# Minibinder design against a peptide-methionine (R)-S-oxide reductase

A tryptophan, set in a loop just after a run of small residues, is the landmark of this site on the target, a peptide-methionine (R)-S-oxide reductase. The structures and binding effects described here all come from computation, not from experiment.

Target sequence: METTVTIFDNQKKTVETVSKIEKSDAEWQKLLTKKQFEITTKNGTEAPGSMTFDDVHGPGTFKCVRCGTDLFNYSAKFESGTGWPSFYEPVSSLNVVLHPDYSFGMSRTEVLCARCGSHLGHIFDDGPPPTGKRYCMNGYALKFAPD

Starting binder, 71 residues: KLSISEKMYLELKAKSKEEQEEKFKWMLKLNKKFKKLLKKAKETGKYAQEDIDAAIPFVYNFRKMKKRYLQ

In silico complex, binder last:
Amino acid sequence: METTVTIFDNQKKTVETVSKIEKSDAEWQKLLTKKQFEITTKNGTEAPGSMTFDDVHGPGTFKCVRCGTDLFNYSAKFESGTGWPSFYEPVSSLNVVLHPDYSFGMSRTEVLCARCGSHLGHIFDDGPPPTGKRYCMNGYALKFAPD
Amino acid sequence: KLSISEKMYLELKAKSKEEQEEKFKWMLKLNKKFKKLLKKAKETGKYAQEDIDAAIPFVYNFRKMKKRYLQ
């Protein structure tokens, strides 16, 4: 198990080596709201429409709610029509980890925060230009920081 | 506060005509995928709930947006 990770800092536009953040479920539970904890730490999924960020205005950065790692630019957000906040790319591929998920015999790909391992959501190949990707994120796994 | 179908419409219309056509084609492909997923789920009983929960609102919202876009 590595103790550090290489992360892109979206404000500085630099790649930095930082410590991984590992905490027990009990520690995360003390730091997070109930919904945040269930989504990020217990692999829960929010209902569509629960936290859409429709009321935020860019420019800015969506960050991991657990550890603050930069995840998505506001400019990568698109209206997917699904009720989940959706992005066509992260700020850097360094900042997310993709894990296969074979639940119910279906092949899906889970997206995790690279620094703290938070469950964020899933990625699909059915997204819009320019990337063709749809990062379908739980809104309660994110927080928005305007520039 | 805008509905999802209104946001889909306005985001599409903000693009150039060429980009609108390309994005609309993407939406048509996604609609076909989601309708197929819903049909297969009904017929087989095998599905991920998250997929159903995305597909249902998309199909509804796309239909409303499409009607407006093509008039």

That tryptophan is the target's Trp84. In the starting model, binder helix 3 lies against it and the preceding Ser80 to Thr82. Helix 1 meets the target's Phe78 and Glu79, and helix 2 follows its loop from Asp126 to Pro129. Replacements are all in the binder, and each variant is built on and compared with the incumbent, the best design so far.

1. L30A in helix 2, with K46R in the loop before helix 3, is predicted to be strongly deleterious. Leu30 packs against the target's Asp126, while Lys46 only grazes its Met106. Alanine removes most of that packing surface, but the variant has no reliable placement, and either replacement could be responsible.

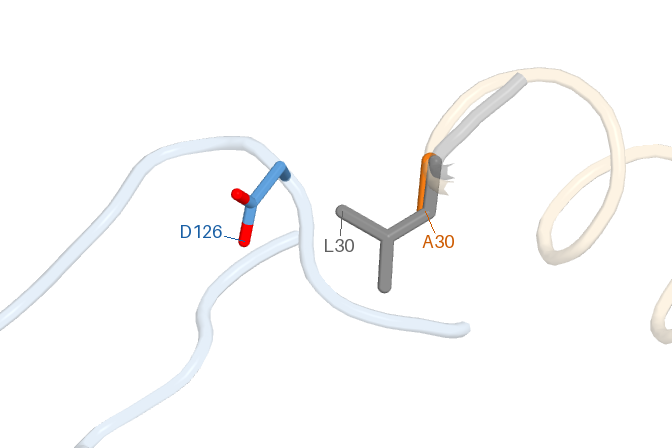
L30A overlaid on the incumbent's pose near Asp126, with the old side chain gray, the new one orange and target residues blue. Here and below, any dashes link polar atoms that lie close in one sampled model; the text goes by what most predictions agree on, which may be fewer bonds.

2. With E11M in helix 1 and W26F in helix 2, predicted affinity falls sharply, and no convincing complex emerges. Glu11 hydrogen-bonds to the target's backbone at Glu79. Trp26 does so at Asp126 while resting on Phe78, Gly127 and Pro128. Neither new side chain can reproduce its predecessor's bond.

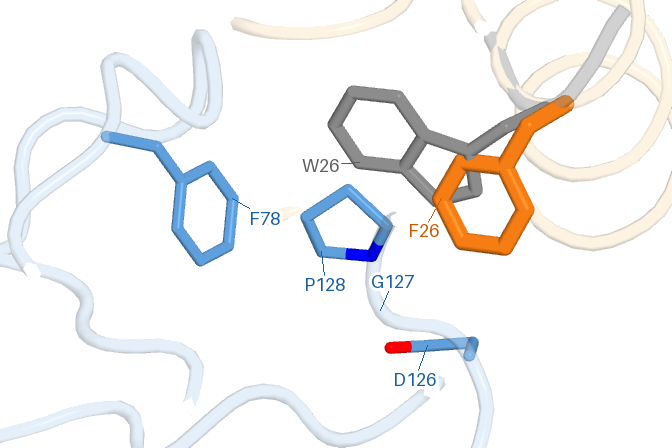
W26F overlaid on the incumbent's pose, with target Phe78, Asp126, Gly127 and Pro128.

3. Y47V, in the binder's loop, is predicted to be very harmful. Tyr47 only brushes the target's Phe104 and Met106, so its contacts hardly explain why the binding mode becomes uncertain. It may help shape its own loop.

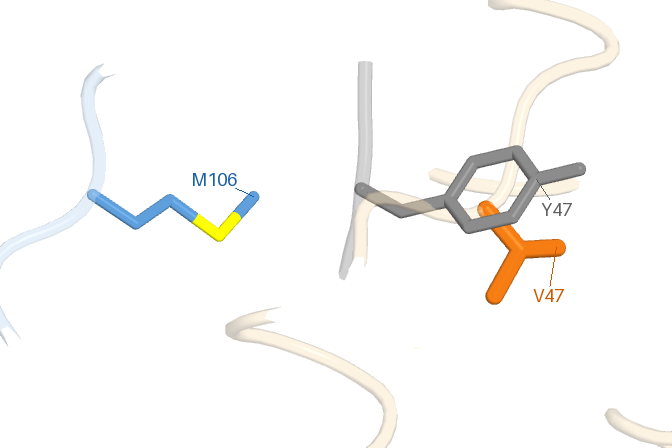
Y47V overlaid on the incumbent's pose beside target Met106.

4. A48T, next along that loop, lowers predicted affinity greatly. Ala48 skims the target's Phe104, Met106 and Arg108. Threonine packs against Phe104 and Arg108, but the binder's Met8 loses contact with target Glu79. Branching close to the backbone may shift how the binder sits.

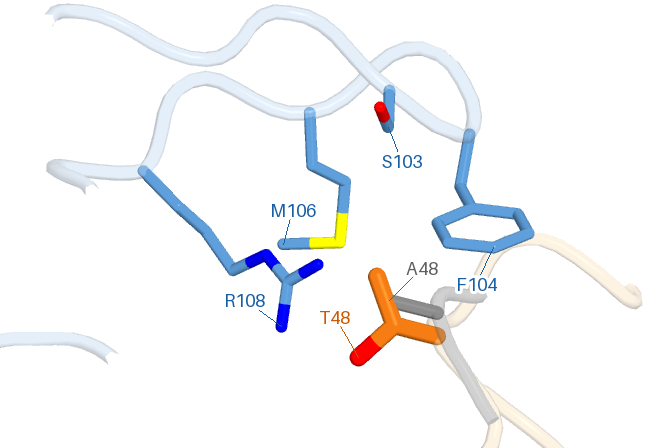
A48T with target Ser103, Phe104, Met106 and Arg108.

5. The helix 2 pair L30K and F34M is predicted to be severely damaging. Leu30 and Phe34 cover the target's Asp126 and Thr82, respectively. Both replacements are more flexible and may make a less well-defined surface, though no dependable pose is available to check this.

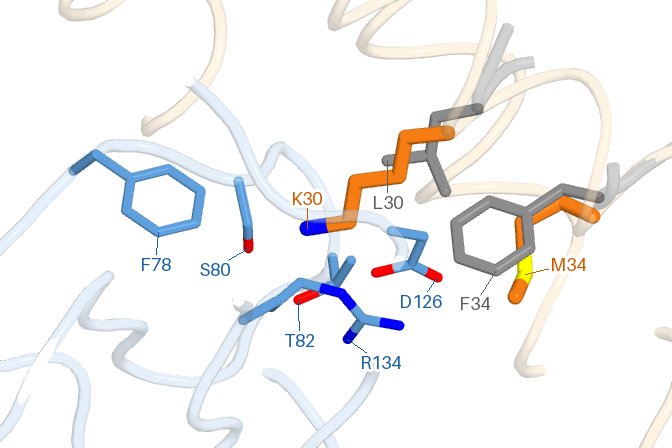
L30K and F34M overlaid on the incumbent's pose, with target residues including Thr82 and Asp126.

6. For D53F in helix 3, predicted affinity is lower. Aspartate and phenylalanine both pack against the target's Pro48 and Trp84. A ring might seem a natural partner for those two, but it finds no additional neighbours, and the contacts leave the decline unexplained.

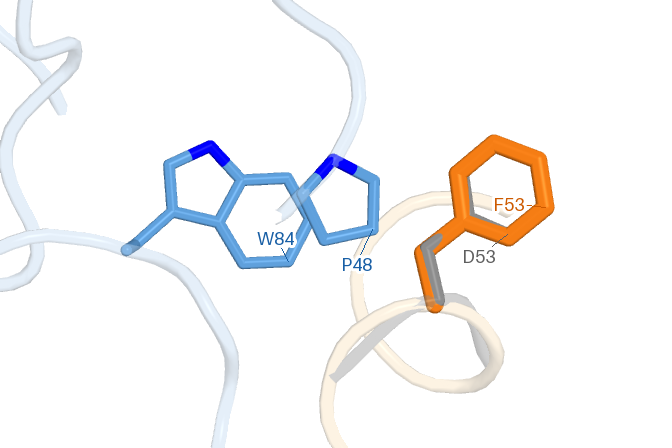
D53F beside target Pro48 and Trp84.

7. Combining E11R with L30K is predicted to be highly deleterious. Arginine reverses the charge beside the target's Phe78 and Glu79, and lysine replaces the leucine on its Asp126. Positive charges look suited to these acidic neighbours, yet the binder finds no convincing position.

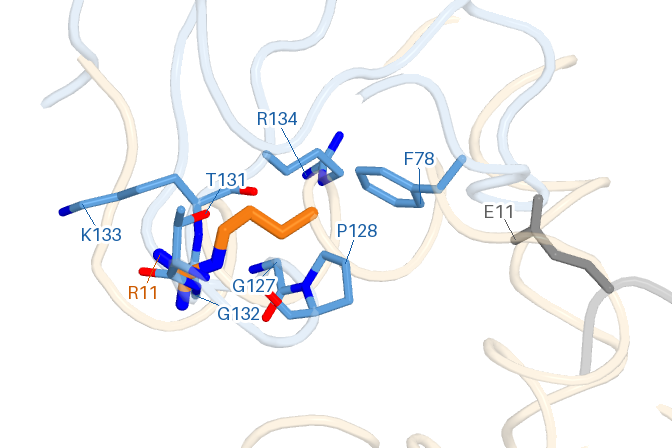
E11R overlaid on the incumbent's pose, with target residues including Phe78, Pro128 and Arg134.

8. Predicted affinity drops steeply with W26Y and, in helix 3, E50F. Tyrosine has a different reach from the tryptophan that bonds to the target's Asp126 backbone. Phenylalanine can make neither Glu50's hydrogen bond to target Thr45 nor its salt bridge to Arg108. The pose is unresolved, and the effects cannot be separated.

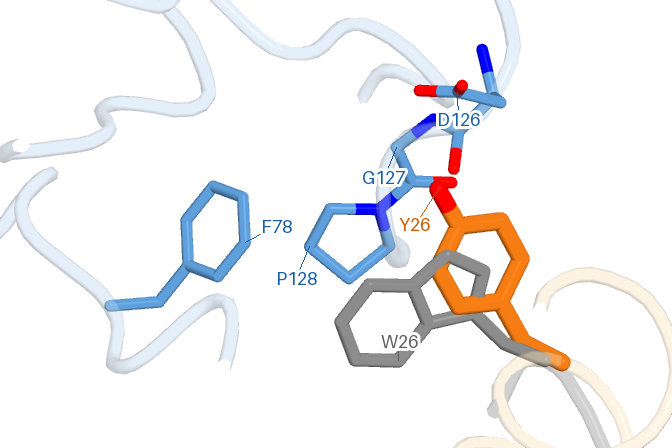
W26Y overlaid on the incumbent's pose, with target Phe78, Asp126, Gly127 and Pro128.

9. Y47W, together with P57V in helix 3, is predicted to be very damaging. The binder adopts a different pose. Trp47 lies on the target's Ala47 and Pro48, away from the tyrosine's Phe104 and Met106. Val57 just reaches target Met106, whereas the proline rested on Thr82.

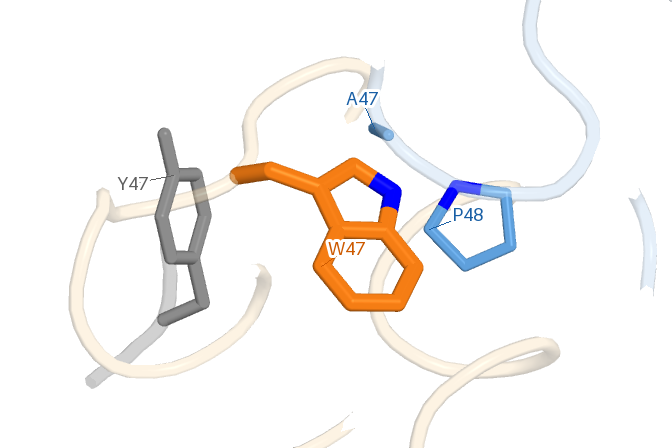
Y47W near target Ala47 and Pro48, with the old binder overlaid on the new pose.

10. E11Y is predicted to be beneficial, and this variant becomes the incumbent. Tyrosine gives up the hydrogen bond to the target's Glu79 backbone but still packs on Phe78 and Glu79. A ring plausibly suits Phe78, and removing a negative charge beside Glu79 may also help. Elsewhere, binder Lys23 gains contact with target Pro128, and binder Glu50 with Trp84.

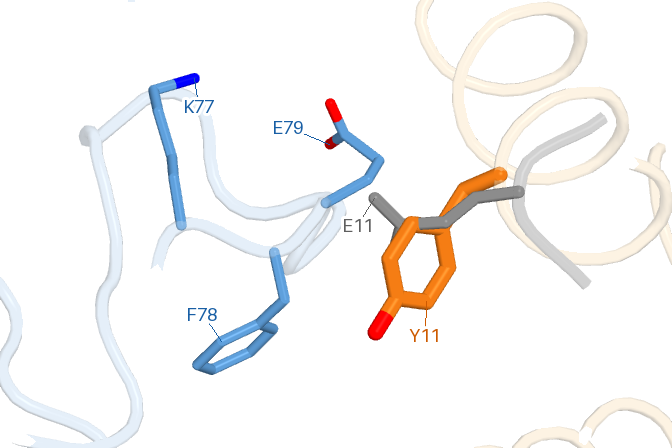
E11Y with target Lys77, Phe78 and Glu79.

11. With Y47I, predicted affinity is far lower. In the new incumbent, Tyr47 packs on the target's Met106, but the isoleucine variant cannot be placed with confidence. As with valine, a branched aliphatic side chain seems a poor substitute for the tyrosine ring.

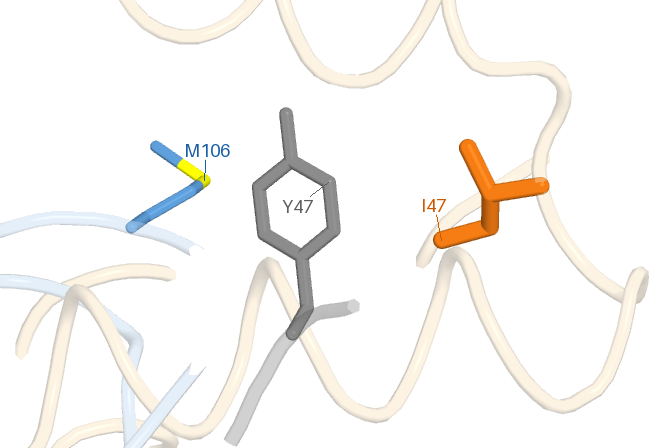
Y47I overlaid on the incumbent's pose beside target Met106.

12. E50W and A54M, both in helix 3, are together predicted to be very harmful. Tryptophan forfeits Glu50's salt bridge with the target's Arg108. Methionine adds bulk where Ala54 fits against target Thr82 and Trp84. Crowding is plausible, although there is no trustworthy pose to show it.

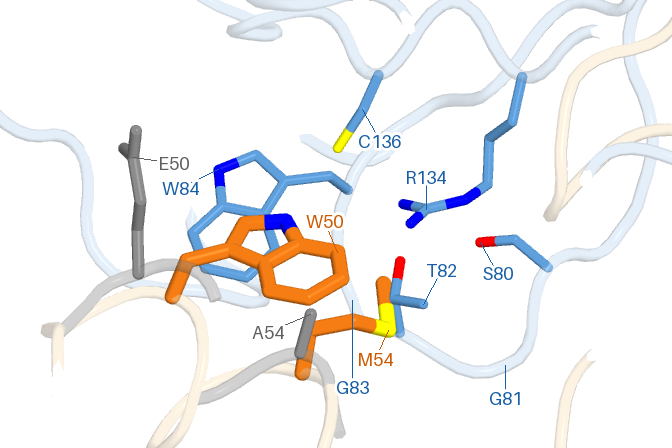
E50W and A54M overlaid on the incumbent's pose, with target residues including Thr82, Gly83 and Trp84.

13. L30Q brings a large fall in predicted affinity. Glutamine keeps the packing on the target's Asp126 and adds a hydrogen bond to it. However, the binder's Lys23, Glu50 and Asp51 lose their respective contacts with target Pro128, Trp84 and Arg108. The local gain appears to come at the expense of the overall fit.

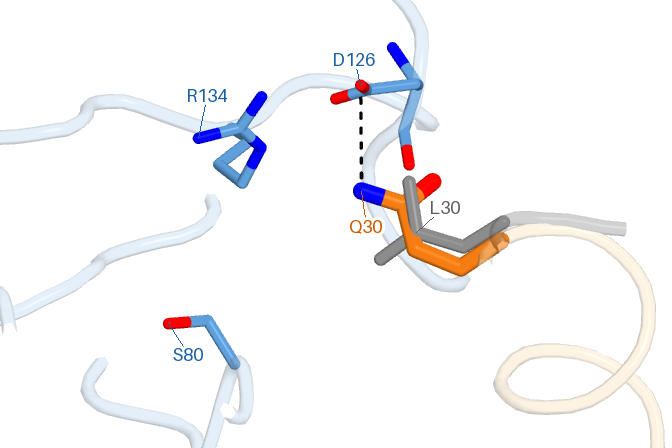
L30Q with target Ser80, Asp126 and Arg134.

14. L30K, now on its own, is predicted to be strongly deleterious. Lysine could in principle pair with the target's Asp126, but no reliable complex results. This replacement could therefore account for the losses in variants 5 and 7. Leucine's compact, nonpolar shape seems to matter more than charge pairing.

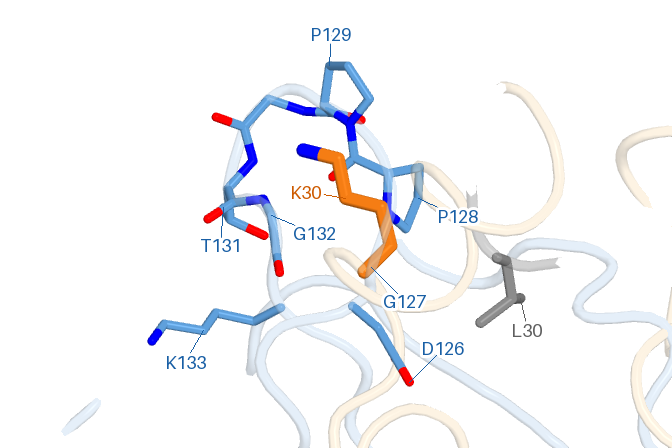
L30K overlaid on the incumbent's pose, with target Asp126 through Lys133.

15. E22W, in helix 2, is predicted to be highly damaging. Glu22 lies against the target's Pro129. Tryptophan often stacks well on proline, yet here the binding mode becomes uncertain, for reasons the original contact does not reveal.

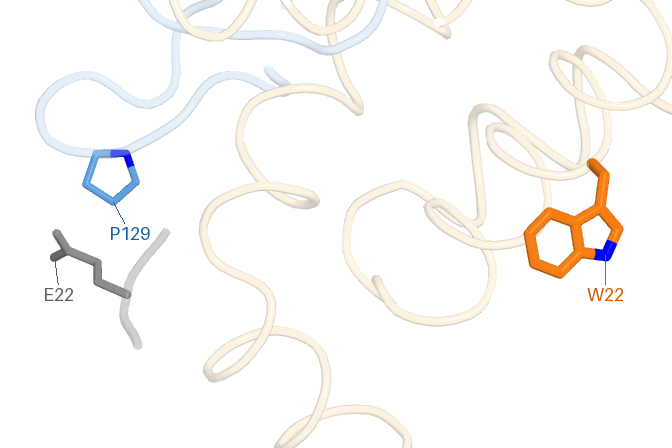
E22W overlaid on the incumbent's pose beside target Pro129.

16. With A48F and P57T, predicted affinity rises, and both pass into the new incumbent. Ala48 touches the target's Phe104, whereas Phe48 spreads across its Ser103, Met106 and Arg108, and binder Lys46 now packs on Met106 too. A flat ring suits methionine and arginine side chains. Thr57 keeps the contact with target Thr82 and may regularize helix 3, so the credit belongs to the pair.

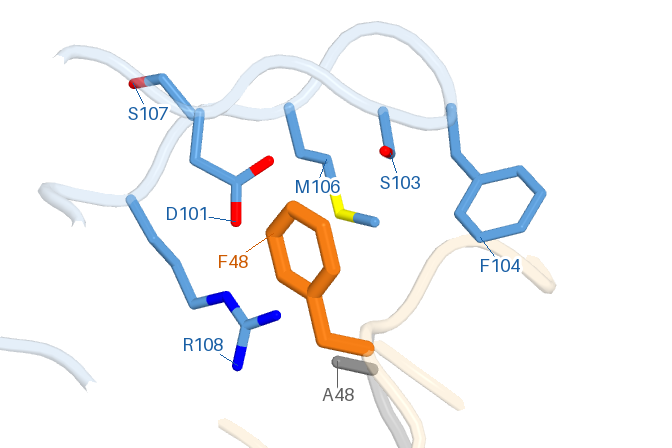
A48F with target Asp101, Ser103, Phe104, Met106, Ser107 and Arg108.

17. F48H with E50R is predicted to be neutral, and the incumbent stays. Histidine keeps a ring on the target's Arg108, exchanging Ser103 and Met106 for Phe104. Arg50 still packs on target Trp84 but trades the Arg108 salt bridge for a like-charge approach. Its new hydrogen bonds to target Asn138 and the Cys136 backbone may compensate. Binder Tyr47 takes over from Lys46 on Met106.

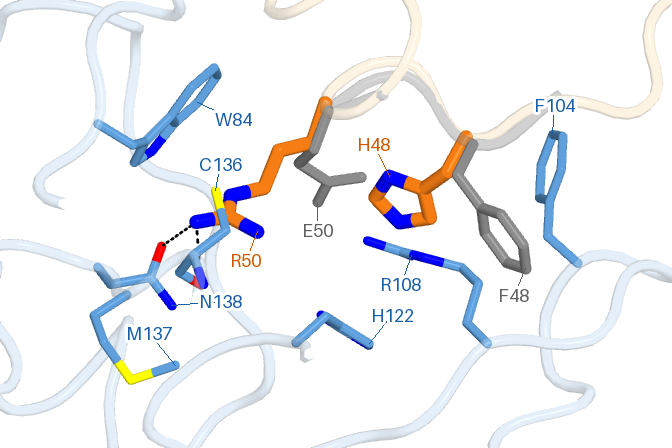
E50R and F48H with target residues including Trp84, Phe104, Arg108, Cys136 and Asn138.

18. Predicted affinity falls a long way with L30Y and E50S, and the pose is again uncertain. Tyrosine puts a larger ring in place of the leucine on the target's Asp126. Serine is probably too short to keep Glu50's contacts with target Trp84 and Arg108. Either could explain the result.

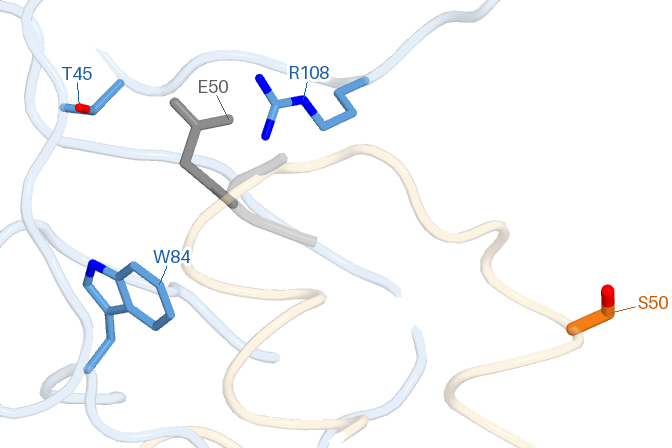
E50S overlaid on the incumbent's pose, with target Thr45, Trp84 and Arg108.

The best design is variant 16, which carries E11Y, A48F and P57T. Its interface is confidently modelled, and its predicted affinity is far higher than that of the starting binder.

Final sequence: KLSISEKMYLYLKAKSKEEQEEKFKWMLKLNKKFKKLLKKAKETGKYFQEDIDAAITFVYNFRKMKKRYLQ

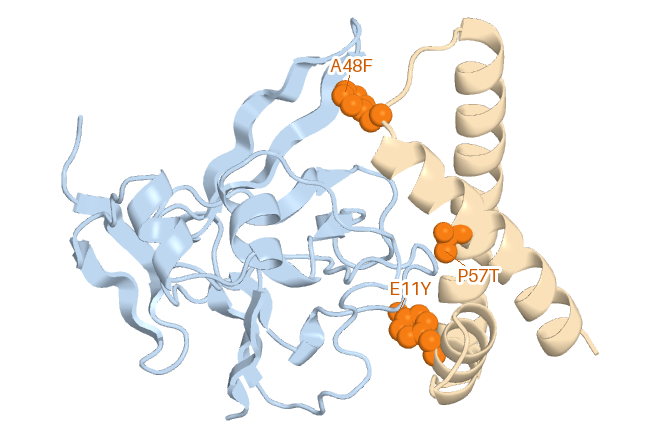
The final complex, with the target pale blue, the binder pale orange and side chains that differ from the start as orange spheres.

The predictions favor a binder with tyrosine at position 11, against the target's Phe78 and Glu79, and a ring at 48, over its Arg108, with Phe48 accompanied by Thr57. They favor keeping Leu30 against target Asp126 and Tyr47 in the binder's loop. Trp26, with its backbone hydrogen bond, and the small Ala54 beside target Trp84 also look worth keeping, though neither is replaced alone. Position 50 seems to need a long polar side chain: glutamate, or arginine alongside His48. Untested contacts complete the modelled interface, including salt bridges from binder Lys7, Lys33 and Asp51 to target Asp54, Asp126 and Arg108, and a backbone bond from binder Phe58 to target Gly81.

The predictions argue against glutamine or lysine at 30, branched aliphatic residues at 47, threonine at 48, tryptophan at 22 and phenylalanine at 53. On this surface, an added ring or hydrogen bond appears useful only where the rest of the binder stays well seated.